# A nanobody against the SUMO protein smt3

The nanobody covered a patch of Cladophialophora smt3 made of a lysine-bearing loop, the helix that follows it, and a neighbouring loop presenting a proline and an aspartate. Every structure and binding effect described here was computed, and none was measured.

Target sequence: MDDTPAHPDGEGAQQGDVTSRRISIVVKDGHNEVHFKVKGTTKLAKVMDRFCESQGKNPATVRFGIDGERIRPDQTPDDLDMEDGDIIEMTEEQIGGCEQ

Starting nanobody: EVQLVESGGGVVQPGGSLRLSCAASGSILSNDILAWYRQAPGKQRELVALILSKSWIYSADSVKGRFTISRVNAKDTVYLQMNSLRPEDTALYYCYMYRETERGNYEYWGQGTLVTVSS

This is the structural model for those sequences.
Amino acid sequence: MDDTPAHPDGEGAQQGDVTSRRISIVVKDGHNEVHFKVKGTTKLAKVMDRFCESQGKNPATVRFGIDGERIRPDQTPDDLDMEDGDIIEMTEEQIGGCEQ
Amino acid sequence: EVQLVESGGGVVQPGGSLRLSCAASGSILSNDILAWYRQAPGKQRELVALILSKSWIYSADSVKGRFTISRVNAKDTVYLQMNSLRPEDTALYYCYMYRETERGNYEYWGQGTLVTVSS
Repeated sequence: MDDTPAHPDGEGAQQGDVTSRRISIVVKDGHNEVHFKVKGTTKLAKVMDRFCESQGKNPATVRFGIDGERIRPDQTPDDLDMEDGDIIEMTEEQIGGCEQ
Repeated sequence: EVQLVESGGGVVQPGGSLRLSCAASGSILSNDILAWYRQAPGKQRELVALILSKSWIYSADSVKGRFTISRVNAKDTVYLQMNSLRPEDTALYYCYMYRETERGNYEYWGQGTLVTVSS
């Protein structure tokens, strides 16, 4: 799987991931957990959005991480070398003097 | 098939503003992810801003408060408003779309529009 998206002279659609691996990942918020079956090339923003929708959370008020490292919305399981059963943790956005 | 065409790049002085546009040749669907990336000479490409359906918006820390991504559904167009431009914002800016279908996940890239911030 090539995740090098900088192809400025490409024409038409770049084929994505019709044959990419599928994995099950878990999103937890300390009270609930939801399992998602995704492809290794699925943008994690999709998982985050679906979890927020299912829990009635505003995405602007929460953040997602793995082992304390914040996830960018454009990252995929392949980018993070995730495997079946790996856990994403949602926490409330902390207000600590950074630009909110 | 979707094709993305960026426009609006150019040369601007520090502190200036530019508005980038990206036109999609097919319909933009409500659940498509739209984004702007940039790549400066000798640097790796980086995510600048991303917008999901339902106005879920992300901006990189380096541009937060200065750049705003938006879309106009009726025009199948995505924008990047860039304010308070700095020399380090000089880069080739790419429009990007990610679409999930039953057959697979697809990525679409524009060819890029150059932004140069210099006096």

Numbering runs sequentially along each chain, with no antibody scheme. At the start, the binder's CDR2 lay over the target's M48, D49, P59 and P73, its framework met D74, and its CDR1 and CDR3 gathered around K43 and K46. Each round was compared with the parent, the best design up to that point.

## Round 1: S30E and N105D

The binder's S30, in CDR1, had no steady contact, while N105, in CDR3, hydrogen-bonded to the target's T42 and the backbone of D17. The variant's predicted affinity sank below the parent's. D105 traded those bonds for a salt bridge to the target's K39, E30 found no partner, and the binder's E100 came off K46. Neither substitution could be blamed individually.

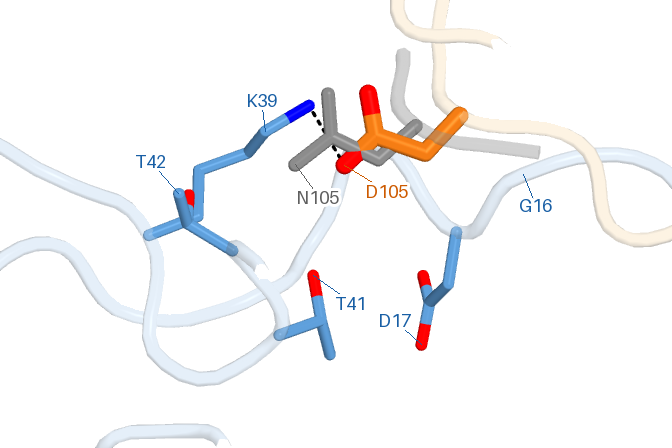
N105D near the target's D17, K39 and T42, with the old side chain gray, the new one orange and target residues blue. Here and below, any dashes link polar atoms that lie close in one sampled model; a bond that most other predictions lack is treated as absent in the text.

## Round 2: T101N and G104I

In CDR3, T101 had no lasting contact and G104 only grazed the target's D17 and K39. The pair helped computed binding and was carried forward. The pose shifted, and the binder's N101, E102 and N105 all hydrogen-bonded to K39, the first two through their backbones. I104 hardly touched the target, so the gain may have come from a reshaped loop.

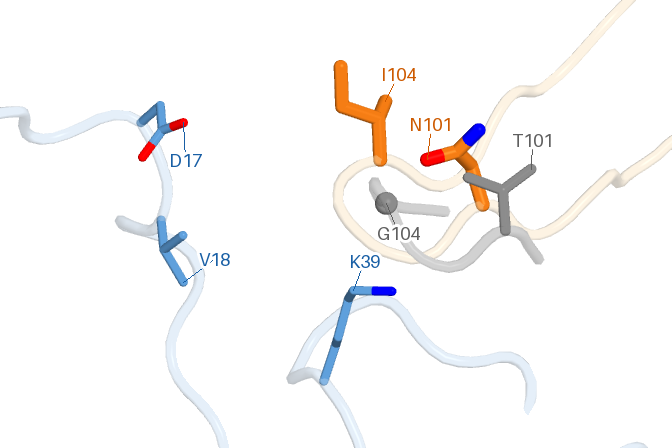
G104I and T101N beside the target's D17, V18 and K39.

## Round 3: L50M and S55G

In CDR2, L50 rested on the target's P73 and D74, and S55 brushed N58 and P59. The prediction was for sharply reduced binding. M50 kept the leucine's partners and G55 had none, but the binder moved, pulling its W56 off the target's A45 and M48. Extra flexibility from either substitution may have unsettled CDR2.

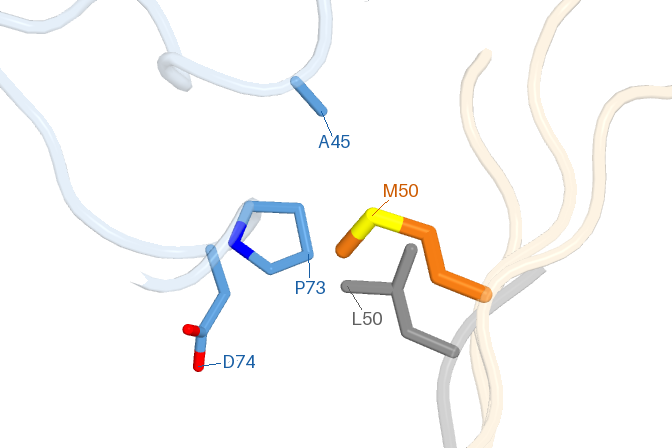
L50M with the target's A45, P73 and D74.

## Round 4: E107Q

The binder's E107, in CDR3, formed a salt bridge with the target's K43. With glutamine there, modelled binding was lower. The pose moved and Q107 only skimmed the lysine. The two side chains are similar in size, so the charge was probably what mattered.

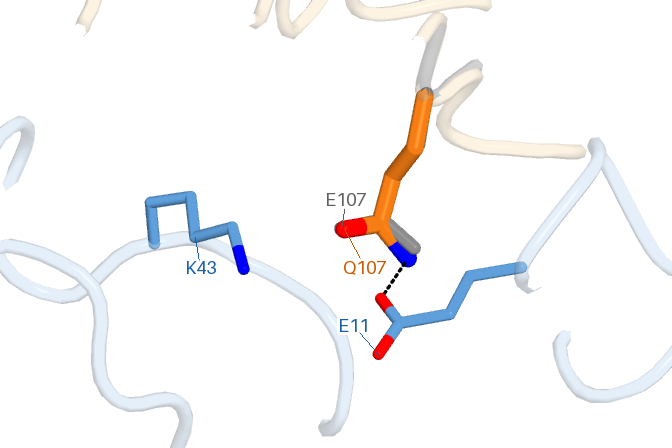
E107Q with the target's E11 and K43, the old binder laid onto the new pose.

## Round 5: N101E

The binder's N101 held the target's K39 through a backbone hydrogen bond. Swapping in glutamate was predicted to leave an about equally good binder, and the parent stayed. E101 made the same bond, as suits a contact that needs no particular side chain.

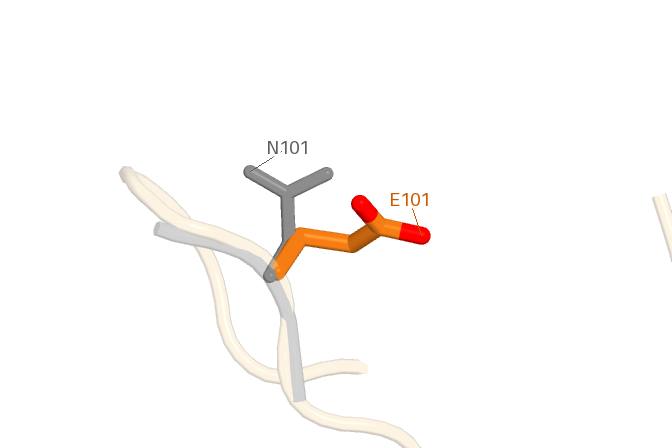
N101E, with the old binder laid onto the new pose and no target residue near enough to draw.

## Round 6: L52K and E107Y

L52, in CDR2, lay against the target's D49, and E107 paired with K43. Computed affinity fell far below the parent's. The variant could not be placed reliably, so its contacts were unknown. Removing the acid at 107 had already been costly, and a lysine near the target's K46 may have added repulsion.

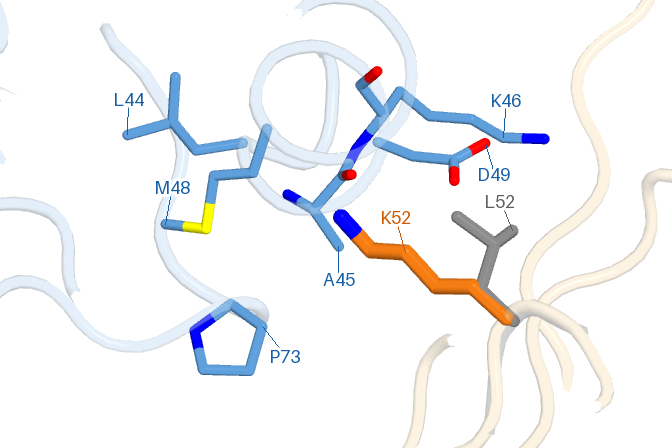
L52K near the target's A45, K46 and D49, the variant laid onto the earlier design's pose.

## Round 7: W56F

W56, in CDR2, sat against the target's A45, M48, D49, P59 and P73. With phenylalanine, predicted affinity rose, and this variant became the parent. F56 kept all those partners in a shifted pose, although the binder's Y98 left K46. The smaller ring perhaps seated better on this mostly nonpolar patch.

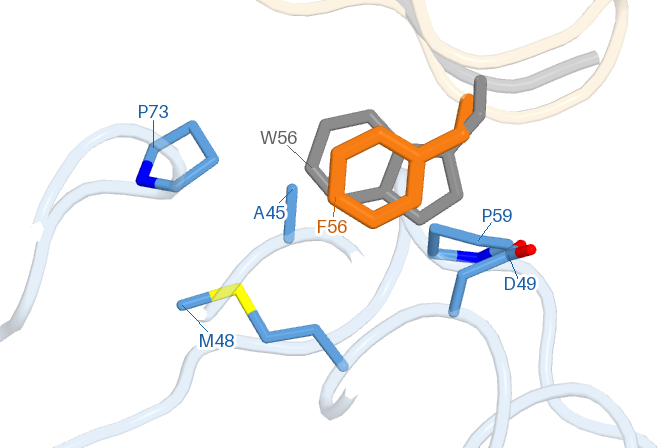
W56F among the target's A45, M48, P59 and P73, the old binder laid onto the new pose.

## Round 8: Y58S

Y58, in CDR2, leaned on the target's P73. Serine hurt modelled binding. It scarcely reached the proline, and the altered pose brought the binder's K64 near the target's like-charged R70. Aromatic rings stack well on proline, and losing that contact was the likely cost.

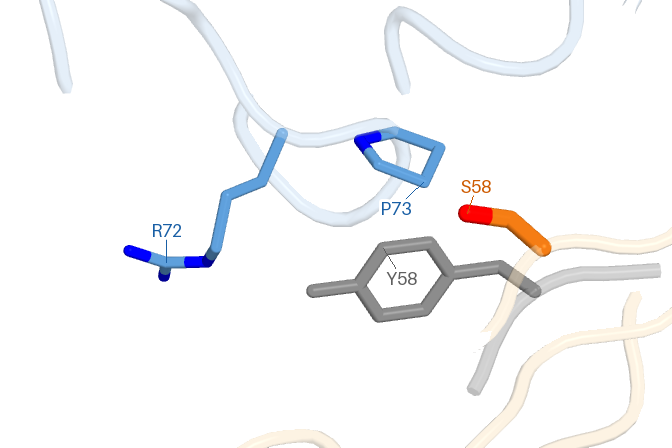
Y58S beside the target's R72 and P73.

## Round 9: N31K and E100D

Both residues met the target's K46, N31 of CDR1 through a backbone hydrogen bond and E100 of CDR3 through packing. Predicted binding came out essentially flat, and the parent was retained. K31 preserved the backbone bond and D100 formed a salt bridge with K46, but the binder's E102 let go of K39. Gains and losses may have cancelled.

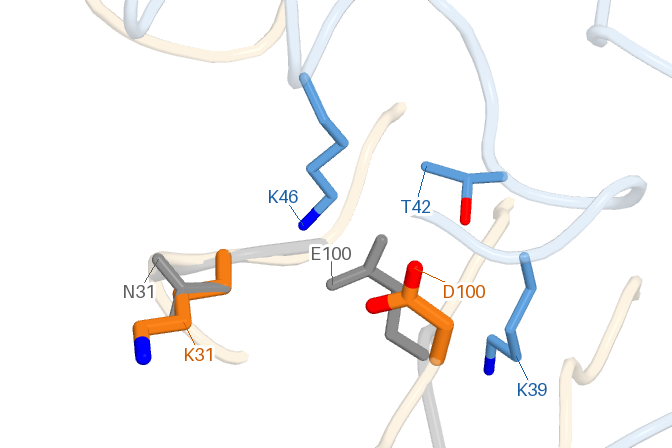
E100D and N31K with the target's K39, T42 and K46, the old binder laid onto the new pose.

## Round 10: S53N and N105D

S53, in CDR2, just brushed the target's D49, while N105 now hydrogen-bonded to K39 and T41. For this pair, computed binding was higher, and both were kept. N53 hydrogen-bonded to D49, and D105 formed a salt bridge with K39 while still holding T41. In the new pose, the binder's E100 bridged to both K39 and K46. N105D had also appeared in round 1's setback, so its partner substitution or the changed parent probably mattered.

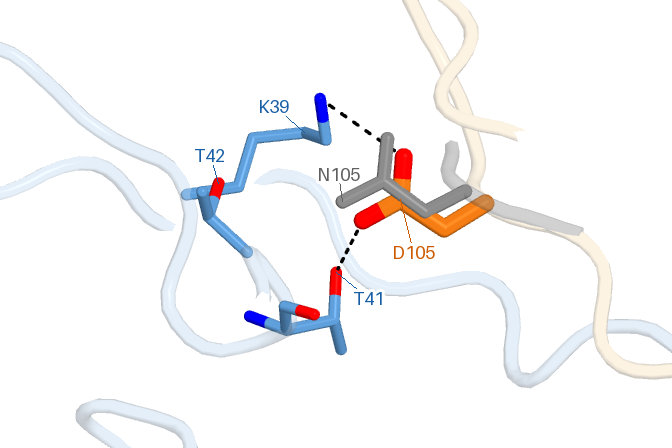
N105D with the target's K39, T41 and T42.

## Round 11: L50Y and Y98S

L50 covered the target's P73 and D74, while Y98, in CDR3, lay on T42 and K43 and hydrogen-bonded to the backbone of T41 and K43. The substitutions were predicted to leave a much weaker binder. Y50 added contacts with A45 and the backbone of P73, but S98 retained only a glancing touch on K43. Losing the ring at 98 seemed the likelier cause, though crowding at 50 could have contributed.

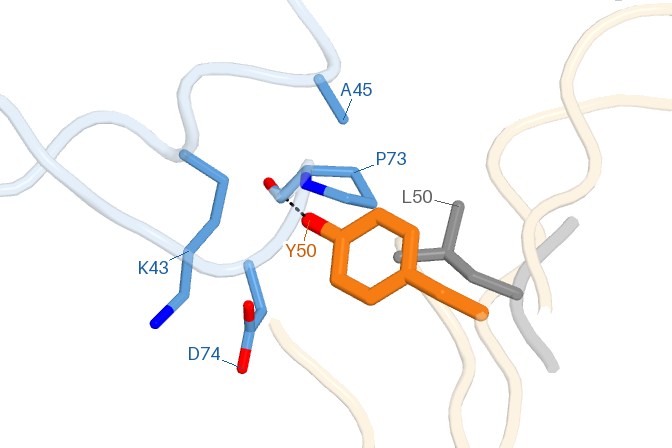
L50Y with the target's A45, P73 and D74.

## Round 12: I33Q and L50K

I33, in CDR1, nestled against the target's K43 and K46, and L50 against P73 and D74. Modelled affinity decreased steeply relative to the parent. No dependable pose emerged to show why. Plausibly, polar groups were a poor replacement for nonpolar ones in the middle of the interface.

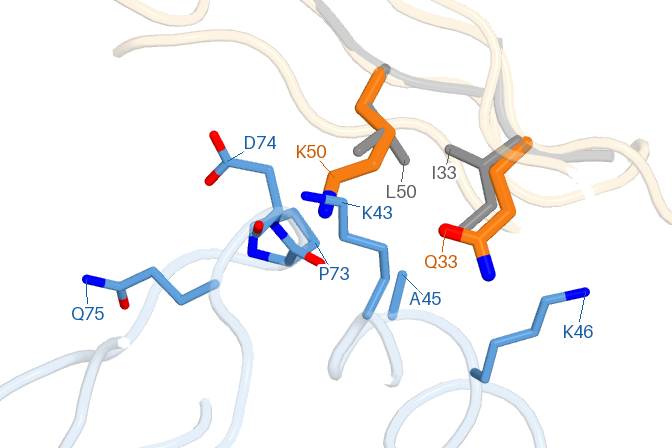
L50K and I33Q near the target's K43, K46, P73 and D74, the variant laid onto the earlier design's pose.

## Round 13: F56R

The binder's F56 occupied the target's patch around M48 and P59. With arginine, predicted affinity dropped a long way. R56 formed a salt bridge with D49 and still touched P59, but abandoned A45, M48 and P73. An exposed ion pair apparently could not replace the nonpolar cover that either aromatic had supplied.

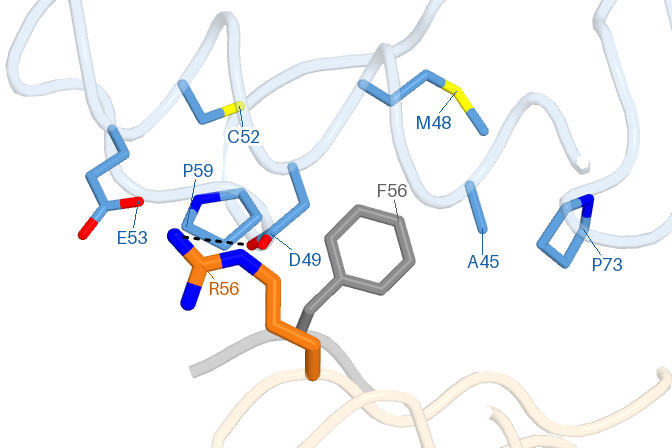
F56R with the target's M48, D49, P59 and P73.

## Round 14: I33L and D105M

I33 touched the target's K43 and K46, while D105 engaged K39 and T41. Changing both hurt computed binding. L33 reached only K43, and M105 gave up the salt bridge, lying on V18 and T41 and bonding to G16 backbone to backbone. The binder's Y98 and E100 also lost contacts, suggesting a general loosening around the lysines.

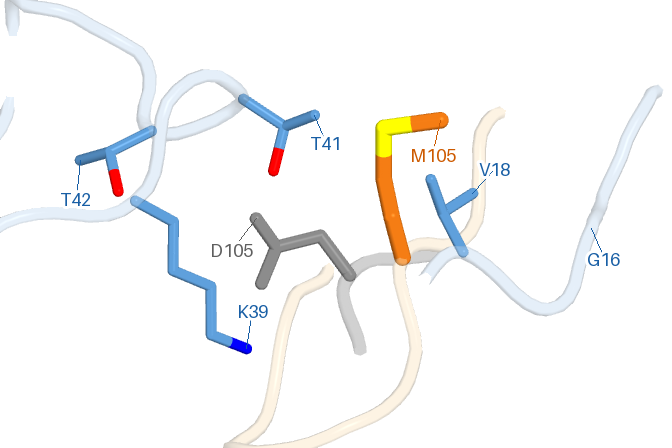
D105M with the target's V18, K39 and T41.

## Round 15: N31Q

The backbone of the binder's N31 hydrogen-bonded to the target's K46. The prediction for glutamine was roughly unchanged binding, so the parent stood. Q31 kept the bond, as K31 had, suggesting that the side chain mattered little.

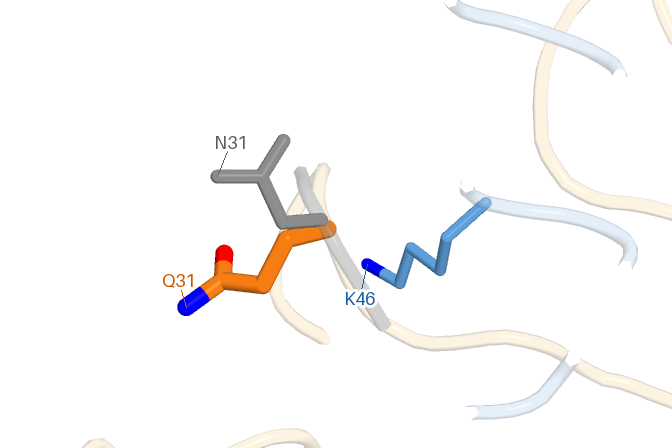
N31Q beside the target's K46.

## Round 16: Y98F

The binder's Y98 packed against the target's T42 and K43 and bonded to the backbone of T41 and K43. Without its hydroxyl, modelled binding was lower. F98 kept only the packing on K43, and the pose shifted. The hydroxyl probably anchored the ring to this loop.

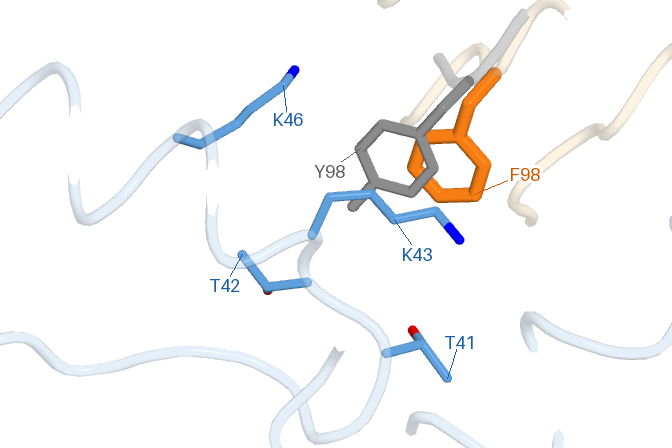
Y98F with the target's T41, T42, K43 and K46.

## Round 17: L52Y and Y58L

In CDR2, L52 touched the target's K46 and D49, and Y58 rested on P73. This pair was predicted to make a far weaker binder. Both new residues kept those partners, and L58 added P59, yet the binder shifted and its N31 and Y98 lost hydrogen bonds to K46 and K43. Either the added bulk at 52 or the missing ring at 58 could have displaced it.

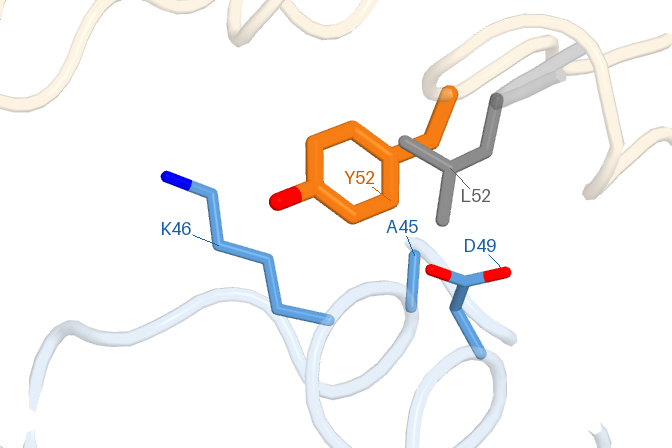
L52Y with the target's A45, K46 and D49.

## What this target wants

The best design was the one from round 10, carrying S53N, W56F, T101N, G104I and N105D. It was predicted to bind far better than the starting nanobody, with a confidently modelled interface.

Final nanobody: EVQLVESGGGVVQPGGSLRLSCAASGSILSNDILAWYRQAPGKQRELVALILNKSFIYSADSVKGRFTISRVNAKDTVYLQMNSLRPEDTALYYCYMYRENERIDYEYWGQGTLVTVSS

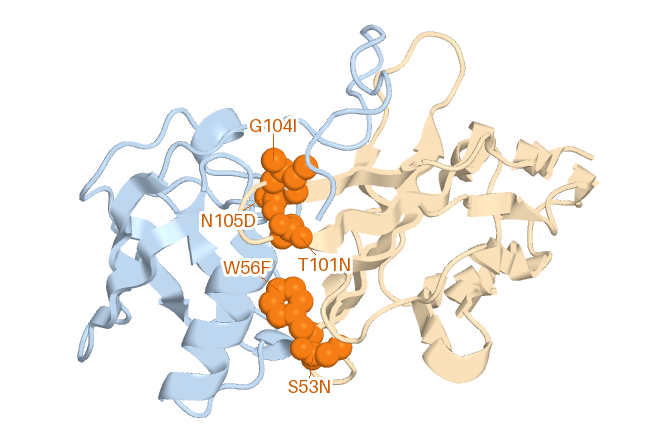
The whole final complex, with the target pale blue, the binder pale orange and side chains that differ from the start as orange spheres.

The predictions favored an aromatic ring on the target's A45, M48, P59 and P73 patch, with phenylalanine at binder position 56 ahead of tryptophan. They also favored Y58 against P73 and Y98, hydroxyl included, against the T41 to K43 loop. Around the target's K39, K43 and K46, the best design placed acids at 100, 105 and 107, of which only E107 was tested alone. N53 offered a hydrogen bond to the target's D49, while the binder's unaltered Y37 and Y96 held D74 and K43.

The aliphatic residues at binder positions 33, 50 and 52 looked best left alone, although each was changed only in pairs. Positions 31 and 101 bonded through their backbones and tolerated the replacements tried. The predictions argued against putting a charge at 56, neutralizing 107, or stripping the ring from 58 or the hydroxyl from 98.